# Refining a Nanobody Against a UspA Domain Protein, One Variant at a Time

The target is a UspA domain protein from Halobacteriales, a member of the universal stress protein family. The binder is a nanobody of 113 residues. Each variant below was made from the template, meaning the best-ranked design so far. Structures and binding effects alike were computed, not measured, and may be wrong.

Target sequence: MYDRVLVPTDGSEGTNEAVTHAIDIAEQYGATLHTLYVVESTRSNETPDDDPLHRVQEAGQKAVDRIVKRAQDAGVTSVEATVTRGVPATEILTYVTEMEIDIAVMATAGRSGESRDLLGSISESVVRESPVPVLLVNVGEAV

Starting nanobody, the first template: QVQLVESGGGLVQPGRSLRLSCAASGYTSTLFRMAWYRQAPGKQRELVASITYRGSTNYADSVKGRFTISRDNGKNTVYLQMNSLKPEDTAVYYCNVNNWFYWGQGTQVTVSS

Here is the predicted structure of the unmutated complex.
């Protein structure tokens, strides 16, 4: 049923459960695991000398590389890792369409005591517009 | 390390054509978006054209109808066919993939009488 599984990551501990589920699904179906890190755009110009953005891109690359290793260690033989720059929800939805993703697996963000069921703004946007199933993994508040 | 190599630029008369190419190598990411930008002296780099993995295209209004972007996914190469060139198209042309912060040296296009 699923040939291509997407798990977006922001490199944080909050995405770990979504990554675990995505790896398990990919392994069970013999699917390709796609992981995507979006470097959030802070400016609209295309200047090539934004040194702080280089560090964010390097951190994003390390985050997806860790997921690749986790997936390979778990027996997923086909893994695609992508780092891109843009508006996170937009880039995720574009990736889903362009790479023919069958299911996206995303972490939610919960807040202690007030809005535990509230979706993060990125997850909410993706769910509203996704052309494919979105599995939301509720991660609760990190302690 | 991702490496982007642009080629195909040159000096041409108005009304003539050029074909640019850009090869991407050293990649560890799928190249789901490829694009051409250009930068004239003293101006900001601007998007000229983009193409998605499935072939959907977008063009700046100033080049629409004259330029055609295409890609070869088997070679990770993007092309820009530039027809009916005008002096206003004079710039260094850069390719980009996945909106990365990496840029090559670019290829100079000069359109002059």
């Amino acid at each position: 049923m699923y040939d291509r599984v997407l798990v977006p990551t922001d490199g944080s501990e909050g995405t770990n459960e979504a990554v675990t589920h995505a790896i398990d699904i990919a392994e069970q179906y013999g699917a390709t695991l796609h992981t995507l890190y979006v470097v959030e755009s802070t400016r609209s110009n295309e200047t090539p000398d934004d040194d702080p953005l280089h560090r964010v891109q390097e951190a994003g690359q390390k985050a997806v590389d860790r997921i690749v290793k986790r997936a390979q260690d778990a027996g997923v033989t086909s893994v695609e890792a992508t780092v891109t720059r843009g508006v996170p929800a937009t880039e995720i939805l574009t990736y889903v369409t362009e790479m023919e993703i069958d299911i996206a697996v995303m972490a939610t963000a919960g807040r202690s005591g007030e809005s535990r069921d509230l979706l993060g703004s990125i997850s909410e946007s993706v769910v509203r517009e996704s052309p494919v199933p979105v599995l939301l993994v509720n991660v609760g508040e990190a302690v | 390390q991702v490496q982007l190599v642009e080629s195909g630029g040159g000096l041409v008369q108005p009304g003539r054509s050029l074909r640019l190419s850009c090869a991407a190598s050293g990649y560890t990411s799928t190249l789901f978006r490829m694009a051409w930008y250009r930068q004239a002296p003293g101006k900001q780099r601007e998007l000229v054209a983009s193409i998605t993995y499935r072939g959907s295209t977008n063009y700046a209004d100033s080049v629409k109808g004259r330029f055609t972007i295409s890609r070869d996914n088997g070679k990770n190469t993007v092309y820009l066919q530039m027809n009916s060139l005008k002096p206003e198209d004079t710039a260094v042309y850069y390719c980009n993939v996945n909106n990365w912060f990496y840029w090559g040296q670019g290829t100079q296009v000069t359109v002059s009488s």

Numbering runs sequentially along each chain as shown, not by an antibody scheme.

The site combines two target helices, one around L53 to D65 and one around E91 to M99, with a strand from E80 to R85 and nearby loops. It offers acidic residues (E80, E91, E98, E100), greasy ones (L53, V83, M99) and exposed backbone along the strand. In the starting model, CDR1 lay against the strand and the second helix. There T30 hydrogen-bonded to E80, R33 formed a salt bridge with E91, and F32 sat among T82, T84, Y95 and M99. In CDR2, T52, Y53 and R54 gathered around E98, and R54 also paired with E100. In CDR3, N98, N99 and W100 met the strand from V83 to R85, while F101 and Y102 reached toward L53, H54 and Q57 on the first helix.

## 1. R33N

The first variant changed R33, in CDR1, to asparagine. In the template this arginine formed a salt bridge with the target's E91. The swap was predicted to be deleterious, so the template stayed as it was. N33 made no lasting contact with the target. The likely reason is charge: asparagine is neutral and shorter, so it could not replace the attraction between arginine and an acidic glutamate.

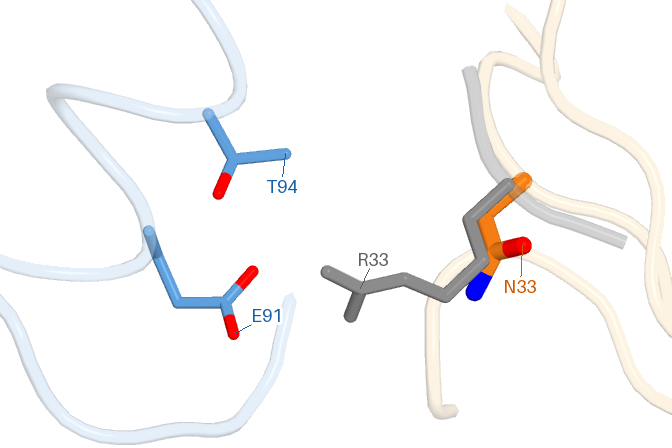
R33N in close-up, with the old side chain gray, the new one orange, and target residues E91 and T94 blue. Only one of the repeated predictions is pictured each time, with dashes for its possible hydrogen bonds; a bond that most other predictions lack is treated as absent in the text.

## 2. F101V

Next came F101, in CDR3, swapped for valine. The phenylalanine lay against V39, L53 and R85 of the target, and its backbone hydrogen-bonded to Q57. Predicted affinity increased, and V101 was carried into the template. The valine touched Q57 and T84 instead, and the modelled backbone bond to Q57 was absent. Nearby, the side chain of T30 now hydrogen-bonded to the backbone of A81, while that of S29 no longer did. These contacts do not explain the gain; perhaps a smaller greasy side chain was simply easier to accommodate here.

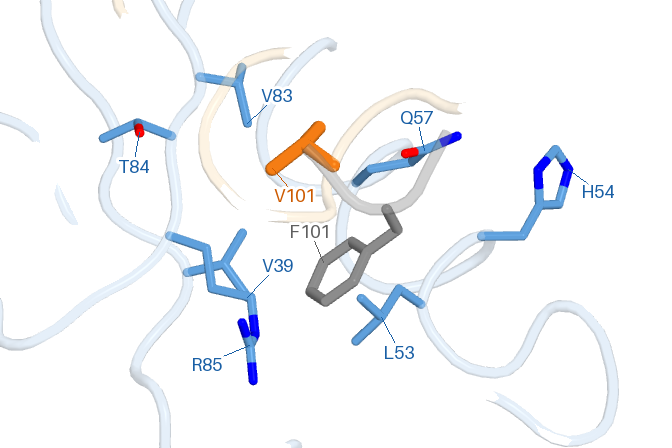
F101V in close-up, with target residues including L53, H54, Q57, T84 and R85.

## 3. N98T

This variant replaced N98, in CDR3, with threonine. In the new template, N98 used its side chain to hydrogen-bond to the backbone of V83, and it met T84 through both a backbone hydrogen bond and direct contact. The swap was computed to be unfavorable, and N98 was kept. T98 preserved the bond to V83 but lost its contacts with T84. W100 gained contact with L53, and T30 shifted its bonding from A81 toward the backbone of E80. The lost contacts with T84 may account for the decline, since the gains elsewhere evidently did not make up for it.

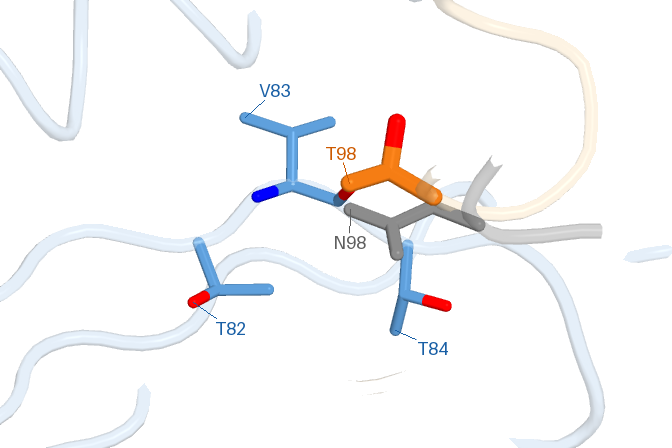
N98T in close-up, with target residues T82, V83 and T84.

## 4. Y27K

Y27 sits at the start of CDR1 and had no lasting contact with the target. Here it became lysine, which brought in a positive charge. The swap was predicted to be neutral, and the template did not change. K27 found no lasting partner either, and the only other difference was a new contact between V101 and V83. A residue that touches nothing has little to lose, and the added charge apparently met no acidic residue closely enough to matter.

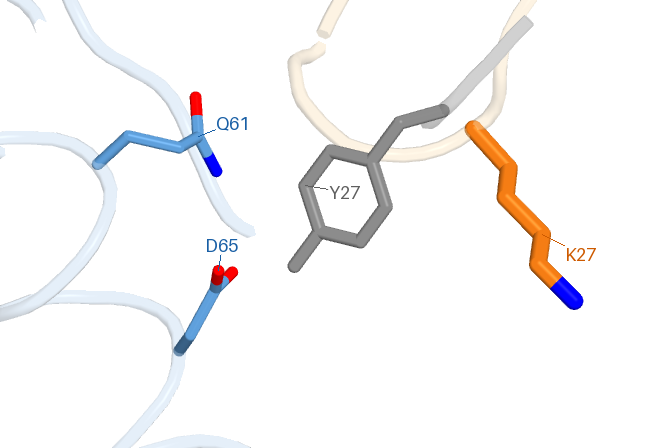
Y27K in close-up, with target residues Q61 and D65.

## 5. Y102R

At the far end of CDR3, Y102 was changed to arginine. The tyrosine hydrogen-bonded to Q61 on the target's first helix. Predicted affinity decreased, so Y102 remained. R102 made only a glancing contact with H54, although W100 picked up a contact with V83. The loss of the hydrogen bond to Q61 is a plausible cause, and the arginine's charge found no acidic partner to compensate.

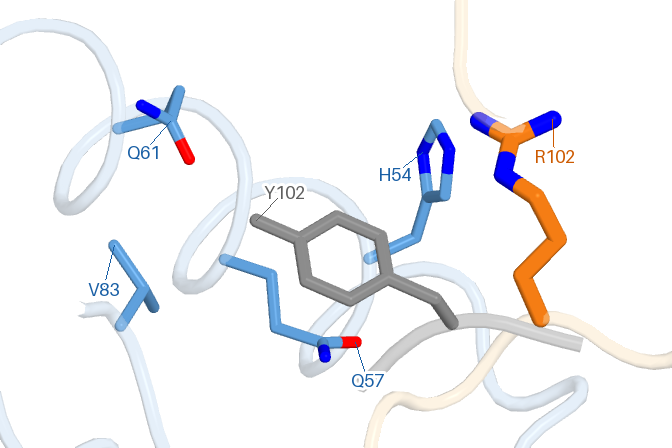
Y102R in close-up, with target residues H54, Q57, Q61 and V83.

## 6. Y27F/S29N/T30I

Three CDR1 residues changed together. Y27, still without a contact, became phenylalanine. S29, which only brushed Q61 and the strand from A81 to V83, became asparagine. T30, which hydrogen-bonded to E80, T82 and the backbone of A81, became isoleucine. The combination was computed to be neutral, and none of it was adopted. F27 touched nothing, N29 hydrogen-bonded to Q61 and rested against T82, and I30 traded its hydrogen bonds for contact with E80 and M99. Gains at N29 may have offset losses at I30, but the three effects cannot be separated.

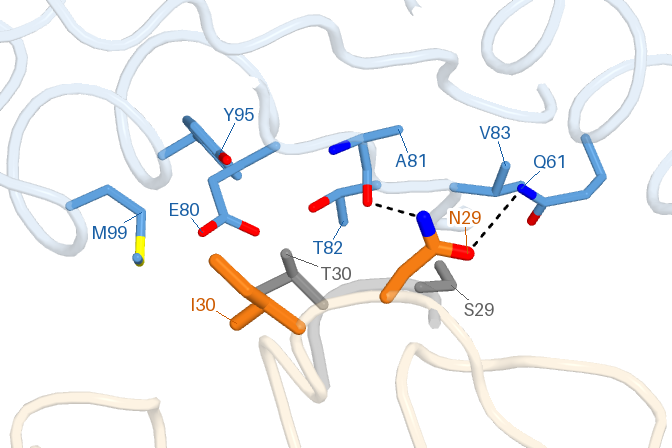
S29N and T30I in close-up, with target residues including Q61, E80, A81, T82 and M99.

## 7. T30S

This variant took T30 alone and made it serine, which keeps the hydroxyl group but drops a methyl. The threonine's bonds were those just described, to E80, T82 and A81. Little difference was expected in binding, and the template again stood. S30 kept its hydrogen bonds to E80 and T82 and the backbone pairing with A81, losing only the side-chain bond to A81's backbone. The shared hydroxyl probably explains why the two residues behaved so similarly in this template.

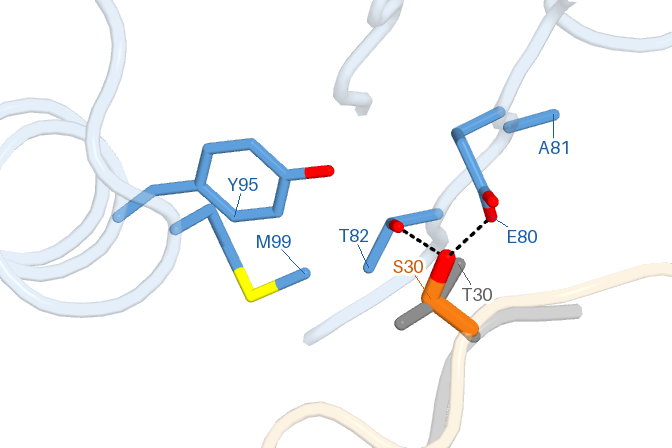
T30S in close-up, with target residues E80, A81, T82, Y95 and M99.

## 8. F32L/R54K/N99A

One swap was made in each CDR. F32 touched T94, Y95, E98 and M99. R54 formed a salt bridge with E100, lay along E98 and E100, and hydrogen-bonded to E98 through its backbone. N99 hydrogen-bonded to R85 through both backbone and side chain. Together the swaps were predicted to be beneficial, and all three entered the template. L32 stayed among Y95, E98 and M99 and gained T84. K54 kept the salt bridge and the backbone bond, while A99 kept only its backbone bond to R85. The new residues thus preserved the main greasy and charged contacts with smaller or simpler side chains, but which swap brought the gain is unknown.

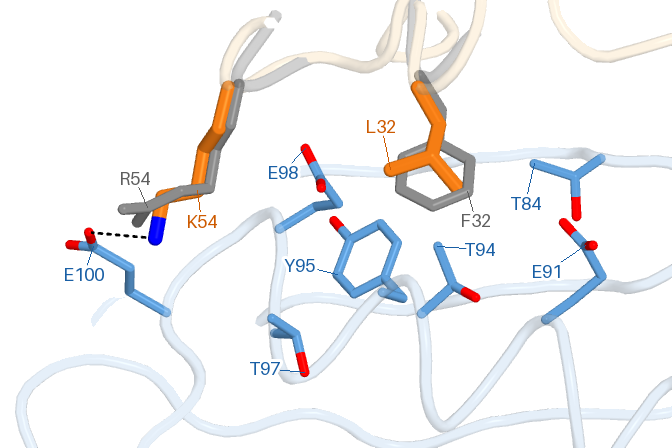
F32L and R54K in close-up, with target residues including T84, Y95, E98 and E100.

## 9. T30R

With the new template, T30 was changed to arginine. The threonine hydrogen-bonded to E80 and T82, paired backbone to backbone with A81, and touched T82 and M99. The swap was computed to be unfavorable and was dropped. R30 did form a salt bridge with E80 and stayed against M99, but the bonds to T82 and A81 were gone. One likely reading is that the new charge pairing did not repay the loss of those strand contacts.

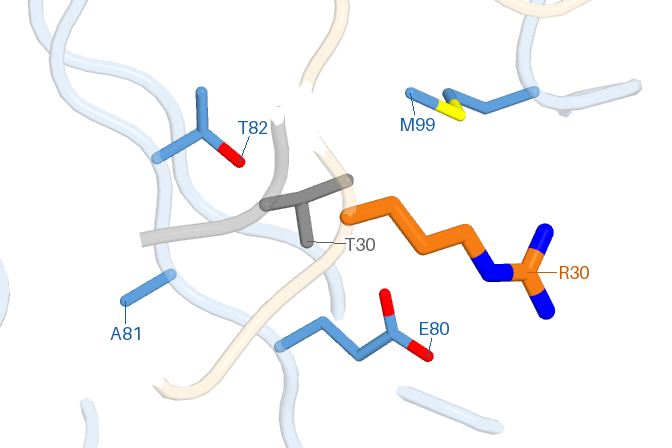
T30R in close-up, with target residues E80, A81, T82 and M99.

## 10. T30S/K54R/V101F

This variant combined T30S with two reversals, K54R and V101F. T30 held the strand as before, and K54 paired with E100 while its backbone bonded to E98. V101 now sat against L53 and H54, with its backbone hydrogen-bonded to Q57. Predicted affinity fell sharply, and the template was retained. S30 kept only its bond to E80. R54 kept its salt bridge, and F101 spread over D51, L53, H54, Q57 and R85. Meanwhile T28 lost its bond to Q61, and Y102 its contact with Q57. The bulkier F101 may have disturbed its surroundings, but no single swap can be blamed.

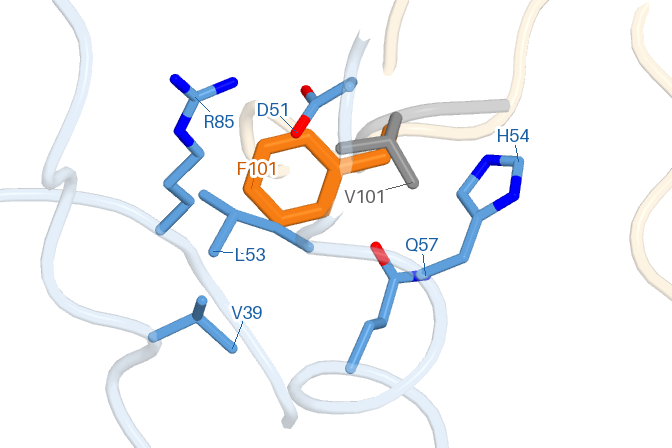
V101F in close-up, with target residues including D51, L53, H54, Q57 and R85.

## 11. L32N

L32, in CDR1, was swapped for asparagine. The leucine rested among T84, Y95, E98 and M99 of the target. The change was predicted to be strongly deleterious, and L32 stayed. The model could not place N32 reliably, so its contacts cannot be read. Polarity offers a reasonable explanation: asparagine is a poor substitute for a greasy side chain beside Y95 and M99.

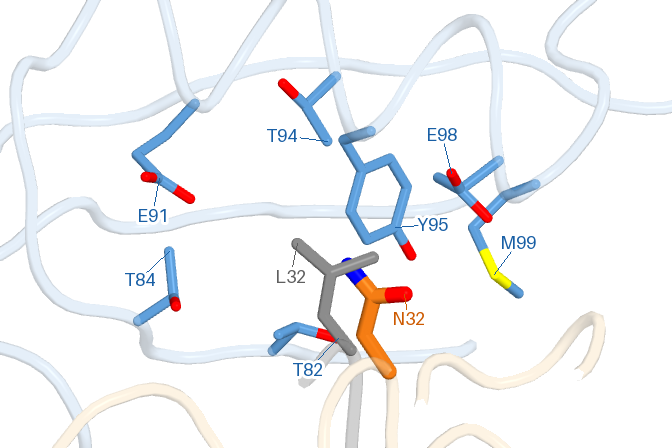
L32N in close-up, with target residues including T84, Y95, E98 and M99.

## 12. Y53F

In CDR2, Y53 became phenylalanine, which differs only in lacking the hydroxyl. The tyrosine touched M99 and hydrogen-bonded to E98 through its backbone. The computed effect was neutral, so the tyrosine was left in place. F53 made the same contacts. Because the hydroxyl had no modelled role at the interface, removing it probably cost little.

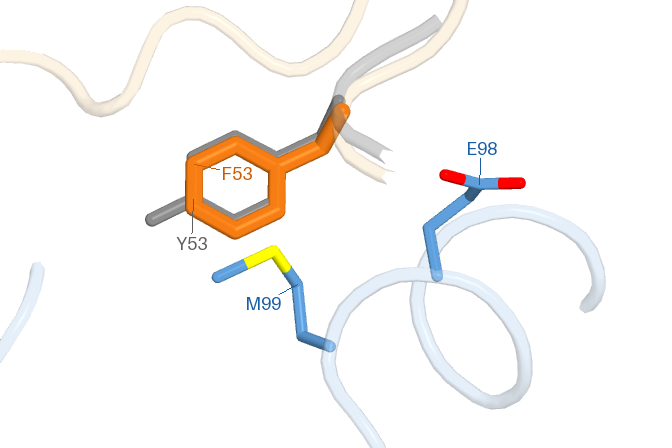
Y53F in close-up, with target residues E98 and M99.

## 13. Y102N

Y102 was revisited, this time as asparagine. In the current template the tyrosine lay against H54 and Q57 without hydrogen-bonding to the target. The swap was computed to be favorable, and N102 joined the template. The asparagine gave up the contact with H54 but hydrogen-bonded to Q57. A small polar side chain facing a polar glutamine is a plausible source of the improvement.

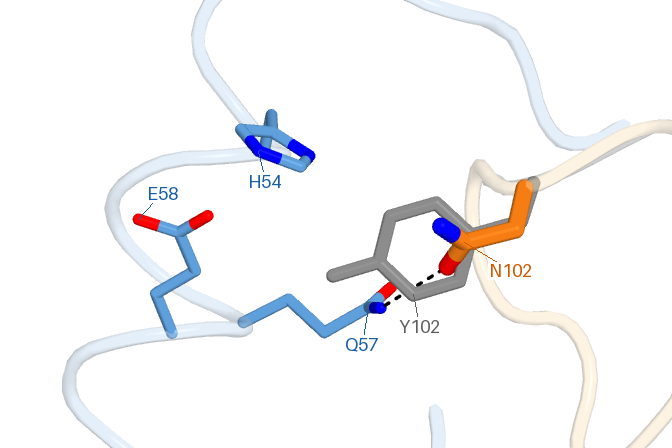
Y102N in close-up, with target residues H54, Q57 and E58.

## 14. Y53H/W100L/V101H

Here Y53, W100 and V101 changed at once. Y53 had the contacts already described. W100 touched Q57, and its side chain hydrogen-bonded to the backbone of V83. V101 lay against L53 and H54, with its backbone bonded to Q57. The predicted result was no clear change, and the template was not updated. H53 kept both of its predecessor's contacts. L100 lost the hydrogen bond but touched Q57, V83 and T84, and H101 exchanged L53 and H54 for a hydrogen bond to D51. T28 again lost its bond to Q61. Gains and losses may have balanced, though the individual effects remain hidden.

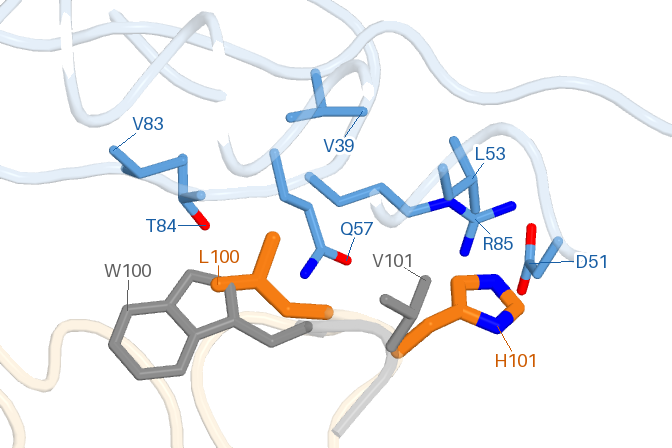
W100L and V101H in close-up, with target residues including D51, L53, Q57, V83 and T84.

## 15. T30N/K54H/W100H

Another triple variant changed T30, K54 and W100. T30 hydrogen-bonded to E80, paired with the backbone of A81 and touched M99. K54 formed its salt bridge with E100, and W100 held Q57 and the backbone of V83. Predicted affinity was about level with the template, which was kept. N30 added hydrogen bonds to T82 and Y95. H54 lost the salt bridge but bonded to the backbone of E98, and H100 preserved the bond to V83's backbone. The extra bonds at N30 may have offset the lost charge pairing, though this variant cannot show it.

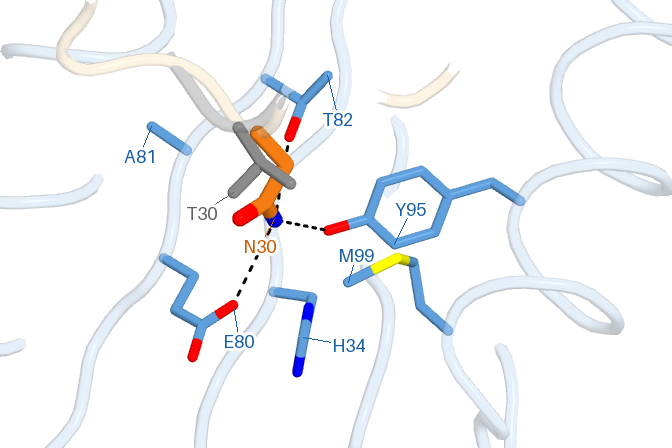
T30N in close-up, with target residues including E80, A81, T82, Y95 and M99.

## 16. T30R

The arginine swap at T30 was tried again, now with N102 in the template. T30 had the same contacts as in the previous variant. The change was predicted to be deleterious, and T30 stayed. R30 once more formed a salt bridge with E80 and touched M99, but the backbone pairing with A81 disappeared, and L32 lost its contact with T84. As before, the added charge pairing seems not to have covered the loss along the strand.

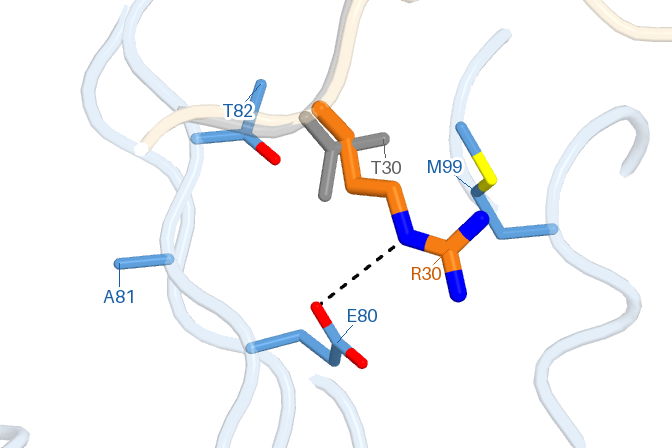
T30R in close-up, with target residues E80, A81, T82 and M99.

## 17. T30S

Serine also returned at T30, against the same threonine contacts with E80, A81 and M99. This time the swap was computed to be unfavorable, and it was not adopted. S30 kept the hydrogen bond to E80 but lost the backbone pairing with A81 and the contact with M99. In the earlier template, where serine made no clear difference, that pairing had survived, so its loss here is a likely reason.

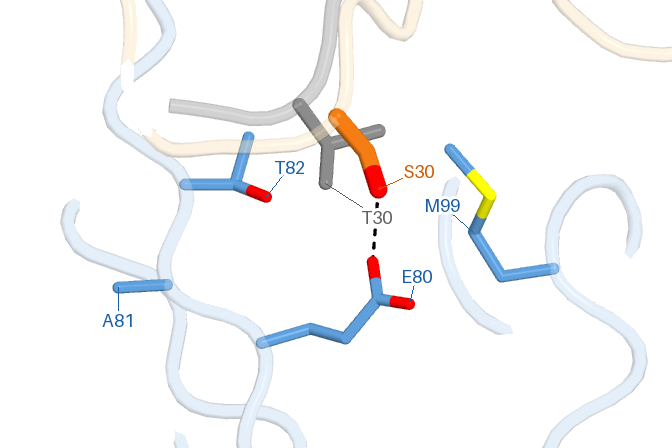
T30S in close-up, with target residues E80, A81, T82 and M99.

## The final design

The best-ranked design was the template set by Y102N. It differs from the starting nanobody by F32L, R54K, N99A, F101V and Y102N, and is predicted to bind far better than the start.

Final nanobody: QVQLVESGGGLVQPGRSLRLSCAASGYTSTLLRMAWYRQAPGKQRELVASITYKGSTNYADSVKGRFTISRDNGKNTVYLQMNSLKPEDTAVYYCNVNAWVNWGQGTQVTVSS

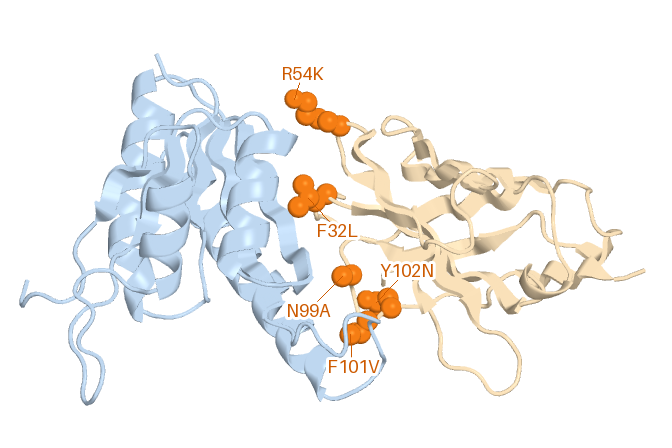
The whole final complex, with the target pale blue, the binder pale orange, and the side chains that differ from the start shown as orange spheres.

## What this target wants from a binder

The predictions favor a binder that places a different kind of side chain against each part of the site. Beside Y95 and M99, position 32 favored a greasy residue. Leucine arrived as part of a beneficial combination, and polar asparagine in its place was sharply unfavorable. Position 33 favored arginine, which can pair with E91, over neutral asparagine.

At position 30, threonine was never surpassed. It combined a hydrogen bond to E80 with backbone pairing to A81 and contact with M99. Arginine was unfavorable both times despite its salt bridge with E80, so matching a charge is not enough if contacts along the strand are lost. Serine alone was neutral in one template and unfavorable in another, while isoleucine and asparagine were tested only in neutral combinations.

In CDR2, position 54 held a positive charge near E98 and E100 in every template. Lysine, arginine and histidine there were tested only alongside other swaps, so their order is unsettled. Position 53 tolerated the loss of tyrosine's hydroxyl.

In CDR3, N98 was favored over threonine against V83 and T84. Position 101 favored valine over phenylalanine in the one direct comparison, and the variant that restored phenylalanine among other swaps did much worse. At position 102, asparagine, which hydrogen-bonded to Q57, was favored over tyrosine, whereas arginine was unfavorable. Position 100 is less clear, because leucine and histidine appeared only in neutral combinations. Position 27 made no lasting contact and offered little to gain.

In short, the predictions favor keeping the greasy contact at 32, the charge at 33 and the strand pairing around 30, with compact side chains at 101 and 102. They advise against a polar residue at 32, and against arginine at 30 or 102.